How does an antibody grip a patch where flat rings, exposed backbone and charged side chains lie side by side? The rings invite close packing, while the polar groups need partners to replace the water they lose. That is the problem posed by our target, a metal-sulfur cluster assembly factor from Verrucomicrobiota.

Here is the target sequence: MIREEALWEALRRVVDPELGCNIVDLGLVYELECREDRVRVHMTTTNPGCPLEGVLVAGAQQALLSVPGVTEAEVIVVHDPPWHPGLVRPEGWSDLHARD

And here is the antibody Fv we start from: VH: DVQLQESGPSLVKPSQTLSLTCSVTGDSVSRGFWSWIRKFPGNRLEYMGFVGYNGNTDYNPSLKSRISITRDTSKNQYYLDLNSVTTEDTATYYCANLLTFYWGQGTLVTVSA VL: DIVLTQSPATLSVTPGNSVSLSCRASQSVSKRLHWYQQKSHESPRLLIKYASERVSGIPSRFSGSGSGTDFTLSINSVETEDFGMYFCQQFHQLPYTFGGGTKLEIK

In silico complex, binder last:
Amino acid sequence: MIREEALWEALRRVVDPELGCNIVDLGLVYELECREDRVRVHMTTTNPGCPLEGVLVAGAQQALLSVPGVTEAEVIVVHDPPWHPGLVRPEGWSDLHARD
Amino acid sequence: DVQLQESGPSLVKPSQTLSLTCSVTGDSVSRGFWSWIRKFPGNRLEYMGFVGYNGNTDYNPSLKSRISITRDTSKNQYYLDLNSVTTEDTATYYCANLLTFYWGQGTLVTVSA
Amino acid sequence: DIVLTQSPATLSVTPGNSVSLSCRASQSVSKRLHWYQQKSHESPRLLIKYASERVSGIPSRFSGSGSGTDFTLSINSVETEDFGMYFCQQFHQLPYTFGGGTKLEIK
């Protein structure tokens, strides 16, 4: 039995390289579903057409597959609704600035 | 100990520009995002827009042609300019950070001839 | 825009009784809804974030529930300091929108 909390913990290890904050605290993860050994995530990026989208998708997929019991992980990028700063959880807010 | 404080005129004539300042202490306007919200007579709240840490803005489409939100990081202030006001723009204006939920005290702006 | 409809507009209650305030969204906002309290001459105060997460320092008599389009703020055993305006706000998408408010007043 895969624990949903373990999936969220894994996703928190994925850091947006532009903002330096994990994708969960940035509010980039819109949905997380787990059925048996298969996981599906709907996530977004801070900008449509972000050149780092592939890196974030690959990172999220690898993080989910690292959870014991997960054999398949599907990461779907969505842009509706578009991401906005109000989705950021307070824990991630102190790092909302462009990196040098 | 974060404080936001609105300042500016309390009376503006129709067709003029309403200009307000939010002074921030205890936090930096170079981080997060900084919003303007107004409350009309009758207690209706309206999100007006924000300016973010990277200088990007978002404006409520209902105001997009009339609104500008800017910041001055050296003064730790951000601003509202609302052009071509009418009596329908009479409201209490709040500056607020909707990530940290700190709000200013609000300032009533009356638009009348 | 997402329209938030709060009901009732005014709720009269005797202190000690419990009440529920409704907020309905014109489309799903998932759990991306906040509840605020605003007393006379004060700024809005966040009570509940993400539909059900009580903010630190808010009395346990306040609770939130719901997801999607129907949301409820419950106040168990209303106290005299609870009278004032209550607003819901969605942050699912821009522009953020607020409900019209419920005035909680002494019966």

Numbering is sequential along each chain. Antibody residues are marked HC for heavy chain or LC for light chain, and unmarked residues belong to the target. Every structure, and every gain, loss or lack of change, is a computed estimate and has not been measured.

Our first trial combines HC p.Tyr53Asn and HC p.Leu99Gln, and predicted affinity increases. In CDR-H2, HC Asn53 gives up the tyrosine's contacts with Leu96 and His97. In CDR-H3, HC Gln99 lies against Trp93 as the leucine did, but adds a hydrogen bond to the Pro85 backbone. An amide plausibly suits this meeting of ring and backbone, though we cannot separate the substitutions. We keep both.

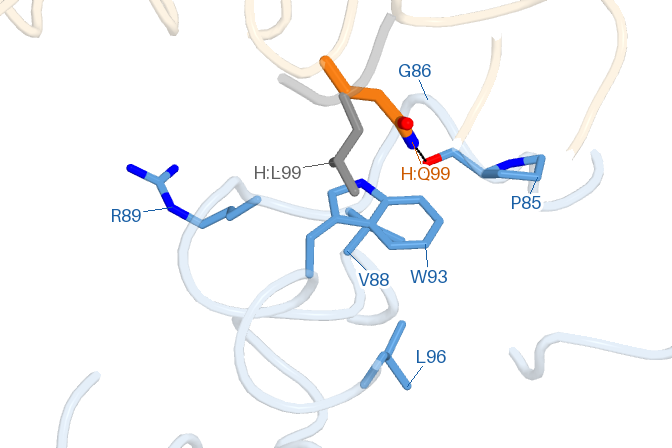
HC p.Leu99Gln near Pro85 and Trp93, with the old side chain gray, the new one orange and target residues blue. Dashes in these pictures mark polar contacts in a single prediction; the text follows the consensus of the predictions, so the two can differ.

Next come HC p.Gln99Leu, LC p.Arg32Tyr and LC p.Val55Ala, and the modelled interaction gets much weaker. Leucine cannot make the glutamine's hydrogen bond, and LC Arg32 was bonding to the Val29 backbone; LC Val55 had no stable contact. No reliable binding geometry emerges, so the cause stays uncertain.

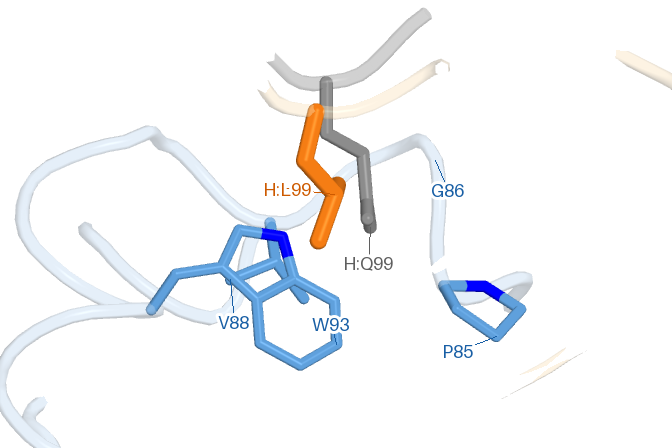
HC p.Gln99Leu near Pro85 and Trp93, with the variant laid onto the earlier pose.

Returning to the best design so far, we try HC p.Phe33Ile with LC p.Phe91His. This variant is predicted to bind much more tightly. HC Ile33, in CDR-H1, rests on Pro85 and Gly86, where the phenylalanine met Pro85 and Trp93. LC His91, in CDR-L3, trades contacts with His84 and Leu87 for a hydrogen bond to the Gly86 backbone, and HC Gln99 gains one to the Val88 backbone. Smaller side chains may let polar groups reach the main chain. Both substitutions carry forward.

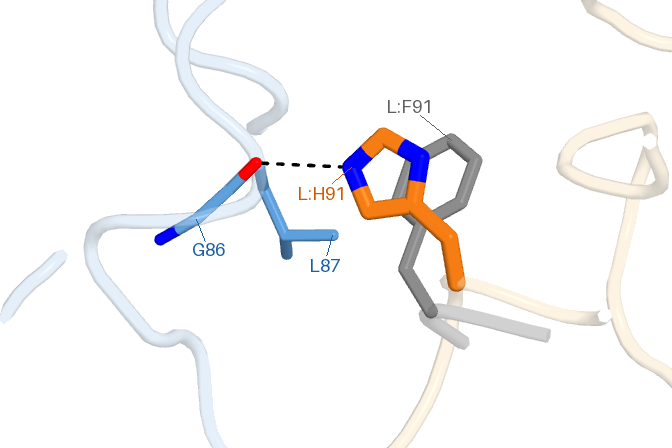
LC p.Phe91His beside Gly86 and Leu87.

With HC p.Gly32Met and LC p.Leu94Tyr, predicted affinity decreases sharply. HC Met32 reaches Trp93, which the glycine only grazed, but HC Arg31 and HC Thr100 lose that ring. LC Tyr94 scarcely meets His84, where the leucine sat snugly. Added bulk seems to disturb the existing fit.

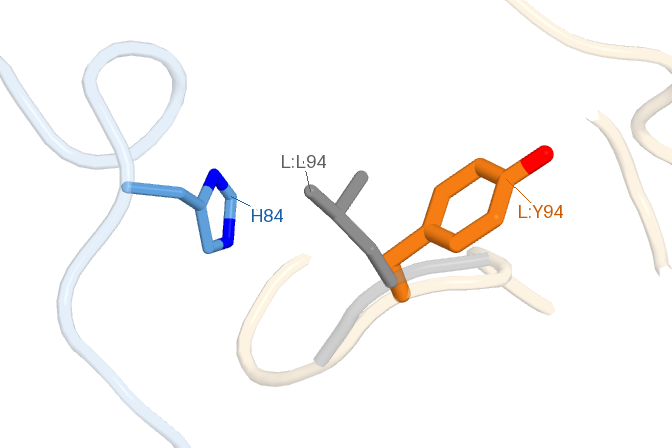
LC p.Leu94Tyr beside His84.

The pairing of HC p.Arg31Lys and LC p.Ser30Arg is predicted to be highly damaging. HC Lys31 keeps His97 but loses Trp93. In CDR-L1, LC Arg30 exchanges the serine's hydrogen bond to the Tyr30 backbone for a salt bridge with Glu31, while the bridge from LC Glu53 to Arg89 disappears. The new charge pair apparently cannot cover the losses.

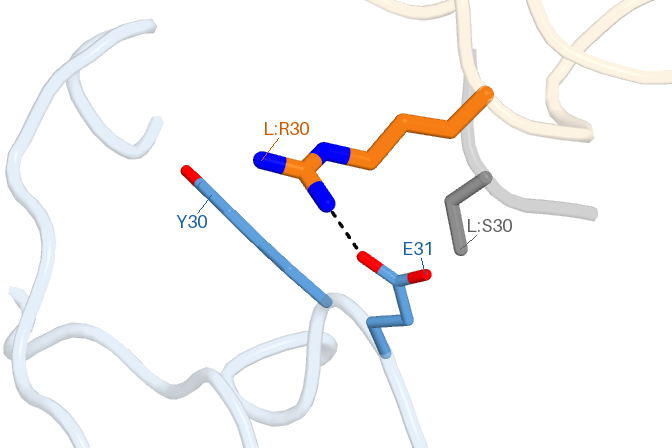
LC p.Ser30Arg near Tyr30 and Glu31.

Now take HC p.Gln99Leu with LC p.Tyr50Gly: the modelled interaction becomes far weaker. Glycine removes the CDR-L2 ring that lay against Arg89, and leucine removes the hydrogen bonds to Pro85 and Val88. The antibody adopts a different pose, with HC Leu99 against Leu19, Pro85 and Leu96, suggesting that it has lost an anchor.

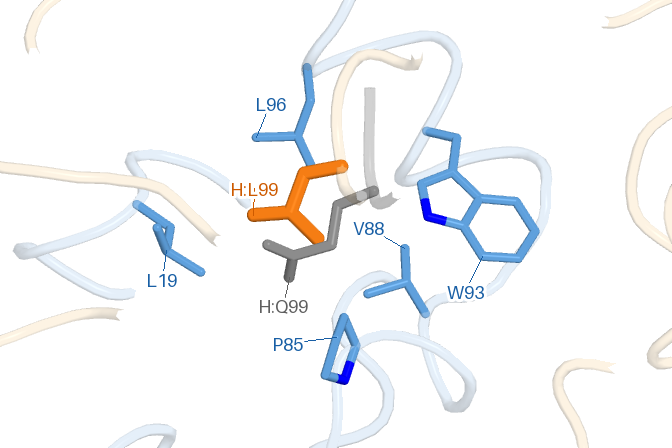
HC p.Gln99Leu among Leu19, Pro85, Trp93 and Leu96, with the old binder laid onto the new pose.

Together, LC p.Glu53Trp and LC p.Tyr96Gln are expected to reduce affinity. LC Trp53 only brushes Arg89, with no negative charge to form the glutamate's salt bridge. In CDR-L3, LC Gln96 loses both the tyrosine's packing and its hydrogen bond with His84. Either loss could matter.

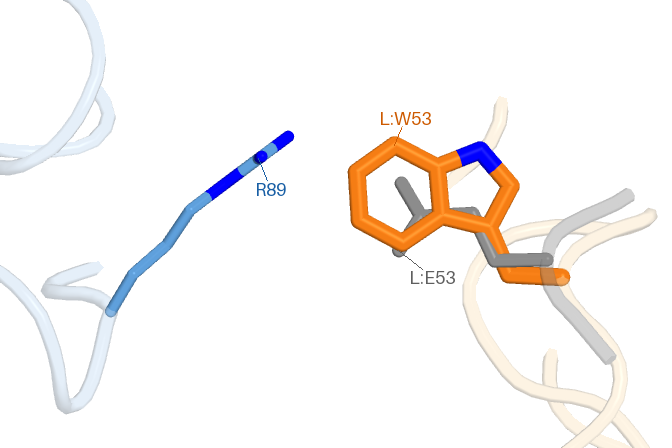
LC p.Glu53Trp beside Arg89.

What about HC p.Ile33Val with LC p.Tyr50Val? Predicted affinity decreases steeply. HC Val33, one carbon smaller, retains Pro85 but loses Gly86. LC Val50 no longer holds Arg89, and the LC Glu53 salt bridge goes too. Perhaps the tyrosine ring helps position the arginine for its partner.

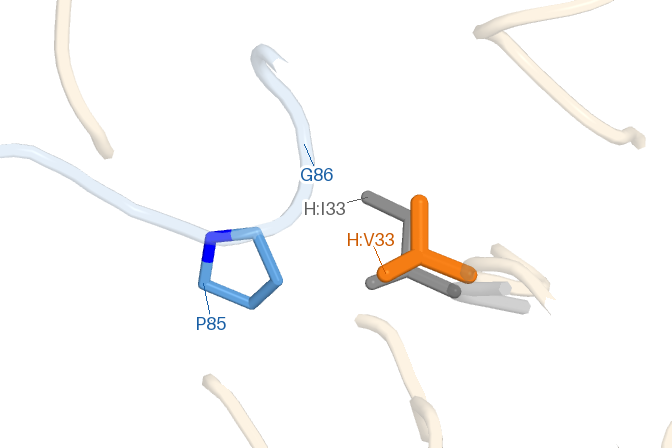
HC p.Ile33Val beside Pro85 and Gly86.

The variant carrying HC p.Gln99Arg and LC p.Glu53Gly is predicted to bind far more weakly. HC Arg99 still lies on Trp93 and bonds to the backbone of Gly86, Leu87 and Val88. However, LC Gly53 cannot pair with Arg89, and LC His91 loses its bond to Gly86. Backbone bonding from HC position 99 therefore seems insufficient by itself.

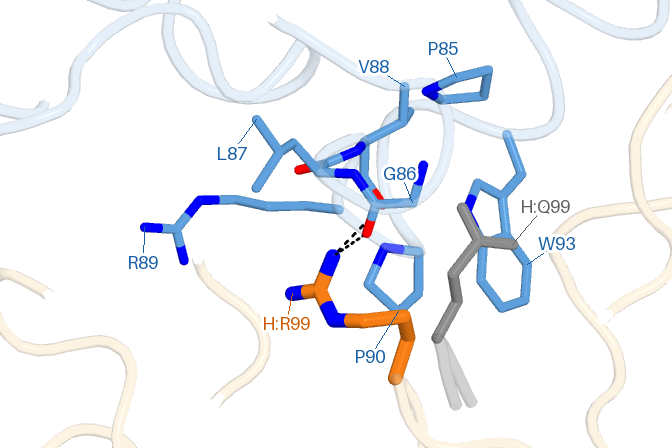
HC p.Gln99Arg near Gly86, Leu87, Val88 and Trp93.

For LC p.Tyr50His with LC p.Leu94Pro, we expect greatly reduced affinity. Histidine offers Arg89 a smaller ring, and proline constrains the loop that faced His84. The model finds no dependable pose, so we have no new contacts to interpret.

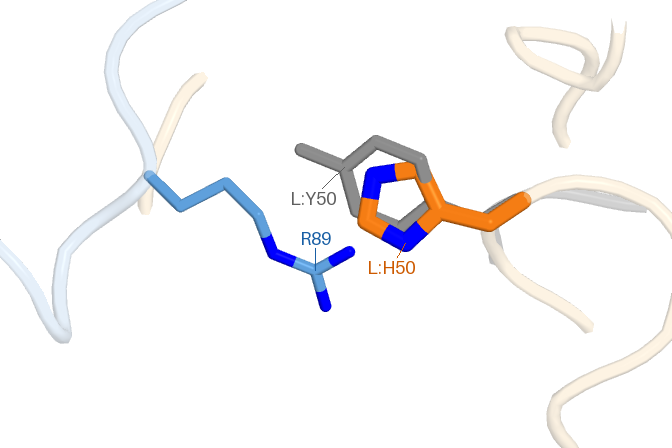
LC p.Tyr50His beside Arg89, with the variant laid onto the earlier pose.

The next trial brings together HC p.Ile33Phe, HC p.Gln99Leu and LC p.Leu94Gln, and is predicted to be severely damaging. HC Phe33 still meets Pro85 and Gly86, LC Gln94 still meets His84, and HC Leu99 still meets Gly86 and Trp93. But the bonds to the Pro85 and Val88 backbone vanish, and HC Arg31 leaves Trp93 and His97. Packing alone appears not to satisfy this surface.

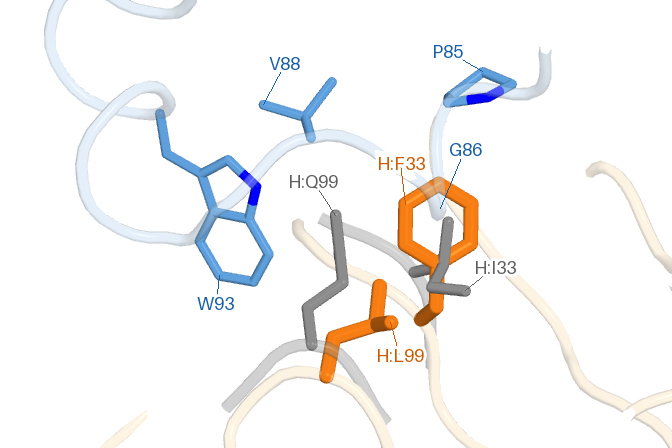
HC p.Gln99Leu and HC p.Ile33Phe near Pro85, Gly86, Val88 and Trp93.

With HC p.Arg31Ile, LC p.Ser30Glu and LC p.Tyr96Leu, the modelled interaction weakens greatly. HC Ile31 preserves contact with Trp93 and His97. LC Glu30, though, replaces a backbone hydrogen bond with a negative charge beside Glu31, a likely repulsion. LC Leu96 cannot hydrogen bond to His84 and hardly reaches it, and the Arg89 salt bridge is lost.

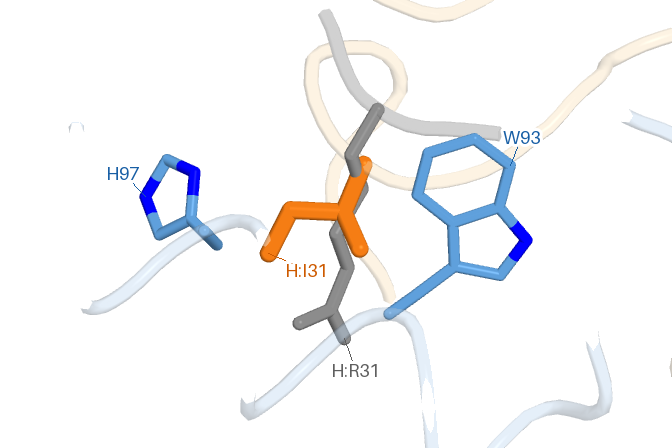
HC p.Arg31Ile beside Trp93 and His97.

Combining HC p.Arg31Tyr, LC p.Leu94Phe and LC p.Tyr96Asn decreases predicted affinity. HC Tyr31 holds His97 but not Trp93. LC Phe94 maintains contact with His84, whereas the short LC Asn96 loses it, hydrogen bond included. Fresh contacts with Pro85 and Trp93 elsewhere seem not to compensate.

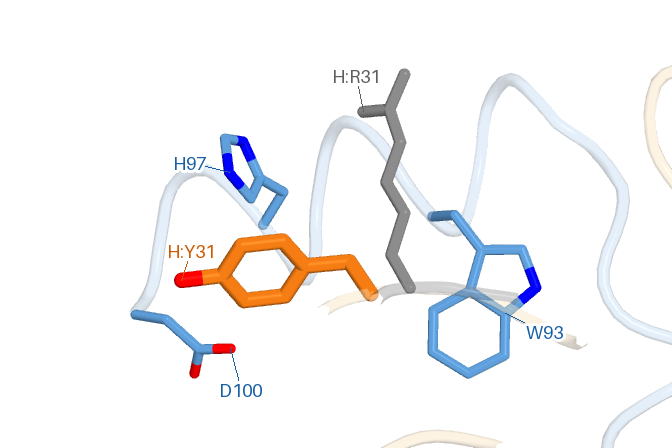
HC p.Arg31Tyr near Trp93, His97 and Asp100.

We turn to HC p.Asn54Asp, LC p.Arg32Val and LC p.His92Phe, which together are expected to enhance affinity. HC position 54 has no lasting contact before or after. LC Val32 surrenders the arginine's contact with Leu87 and its bond to the Gly27 backbone. LC Phe92 lies against Tyr30 and Pro81, just as the histidine did. A more hydrophobic ring may suit those neighbours, but the contacts do not explain the gain. This becomes the best design so far.

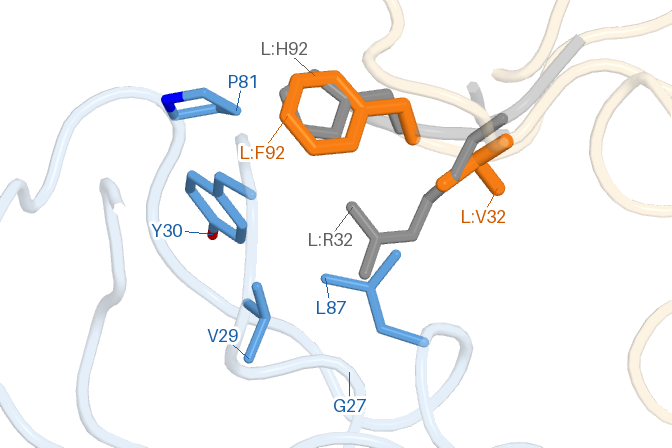
LC p.His92Phe and LC p.Arg32Val near Gly27, Tyr30, Pro81 and Leu87.

On that background, LC p.Tyr50Leu with LC p.Leu94Glu is predicted to bind much more weakly. Leucine takes away the aromatic face beside Arg89, and glutamate puts a charge where a hydrophobic side chain met His84. These are only possible causes, since no trustworthy pose emerges.

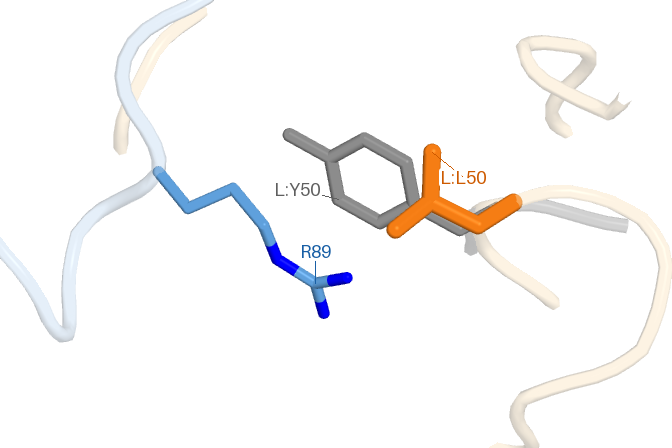
LC p.Tyr50Leu beside Arg89, with the variant laid onto the earlier pose.

Introducing LC p.Lys49Thr and LC p.Tyr50Glu leads to a large decrease in predicted affinity. In the framework, LC Thr49 removes a positive charge near Arg89, but also the lysine's salt bridge to Glu91. LC Glu50 now pairs with Arg89, while LC Glu53 stops doing so. In effect, the arginine swaps acidic partners and loses its aromatic neighbour.

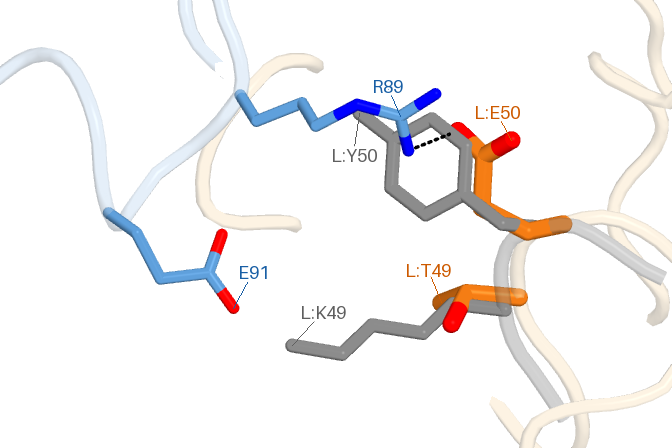
LC p.Tyr50Glu and LC p.Lys49Thr near Arg89 and Glu91.

With HC p.Ile33Pro and LC p.Tyr96Arg, the modelled interaction gets far weaker. HC Pro33 loses Gly86, and LC Arg96 abandons His84, merely skimming Gly86. The pose shifts, and although the LC His91 and LC Phe92 backbones now bond to His84, they apparently cannot make up the difference.

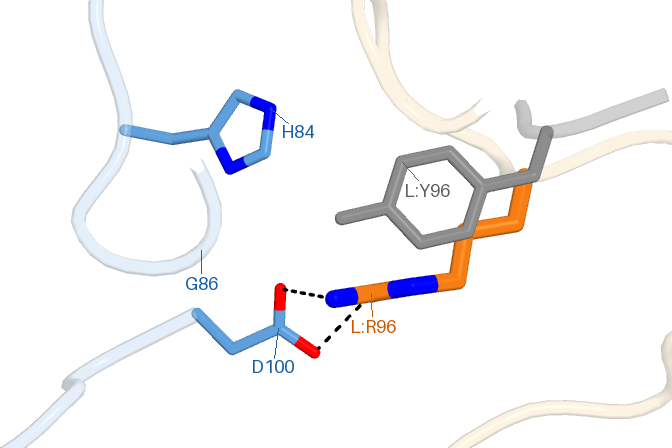
LC p.Tyr96Arg near His84, Gly86 and Asp100.

The best design overall, then, carries HC p.Phe33Ile, p.Tyr53Asn, p.Asn54Asp and p.Leu99Gln, with LC p.Arg32Val, p.Phe91His and p.His92Phe. It is predicted to bind far more tightly than the starting antibody, through a confidently modelled interface.

Here is its sequence: VH: DVQLQESGPSLVKPSQTLSLTCSVTGDSVSRGIWSWIRKFPGNRLEYMGFVGNDGNTDYNPSLKSRISITRDTSKNQYYLDLNSVTTEDTATYYCANLQTFYWGQGTLVTVSA VL: DIVLTQSPATLSVTPGNSVSLSCRASQSVSKVLHWYQQKSHESPRLLIKYASERVSGIPSRFSGSGSGTDFTLSINSVETEDFGMYFCQQHFQLPYTFGGGTKLEIK

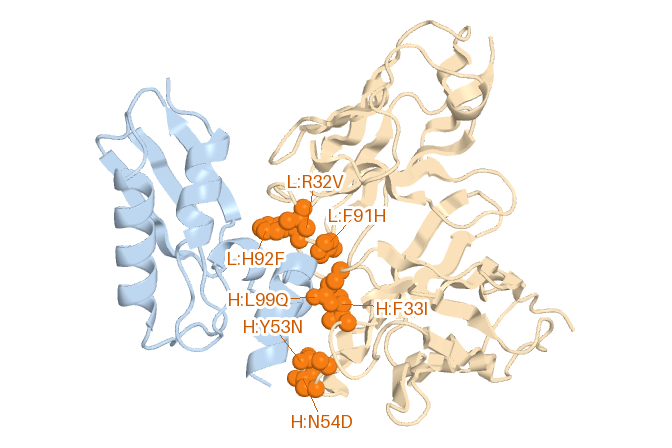
The final complex, with the target pale blue, the binder pale orange and side chains that differ from the start as orange spheres.

So what does this target want? Every trial changes several residues, so these preferences are inferences. Along the backbone from Pro85 to Val88, the predictions favor neutral hydrogen bonding partners, glutamine at HC 99 and histidine at LC 91, with a compact isoleucine at HC 33. For His84, they favor hydrophobic leucine at LC 94 and tyrosine at LC 96, which both packs and hydrogen bonds. Arg89 is best served by a ring at LC Tyr50 and an acid at LC Glu53, with LC Lys49 pairing with Glu91. At the edges, LC Phe92 covers Tyr30 and Pro81, small polar LC Ser30 bonds to the Tyr30 backbone, and HC Arg31 meets His97.

The predictions argue against leucine at HC 99, a charge at LC 30, and replacing LC Tyr50, LC Leu94 or LC Tyr96. Above all, they disfavor gaining a new contact at the expense of those around His84, Arg89 and the backbone between them.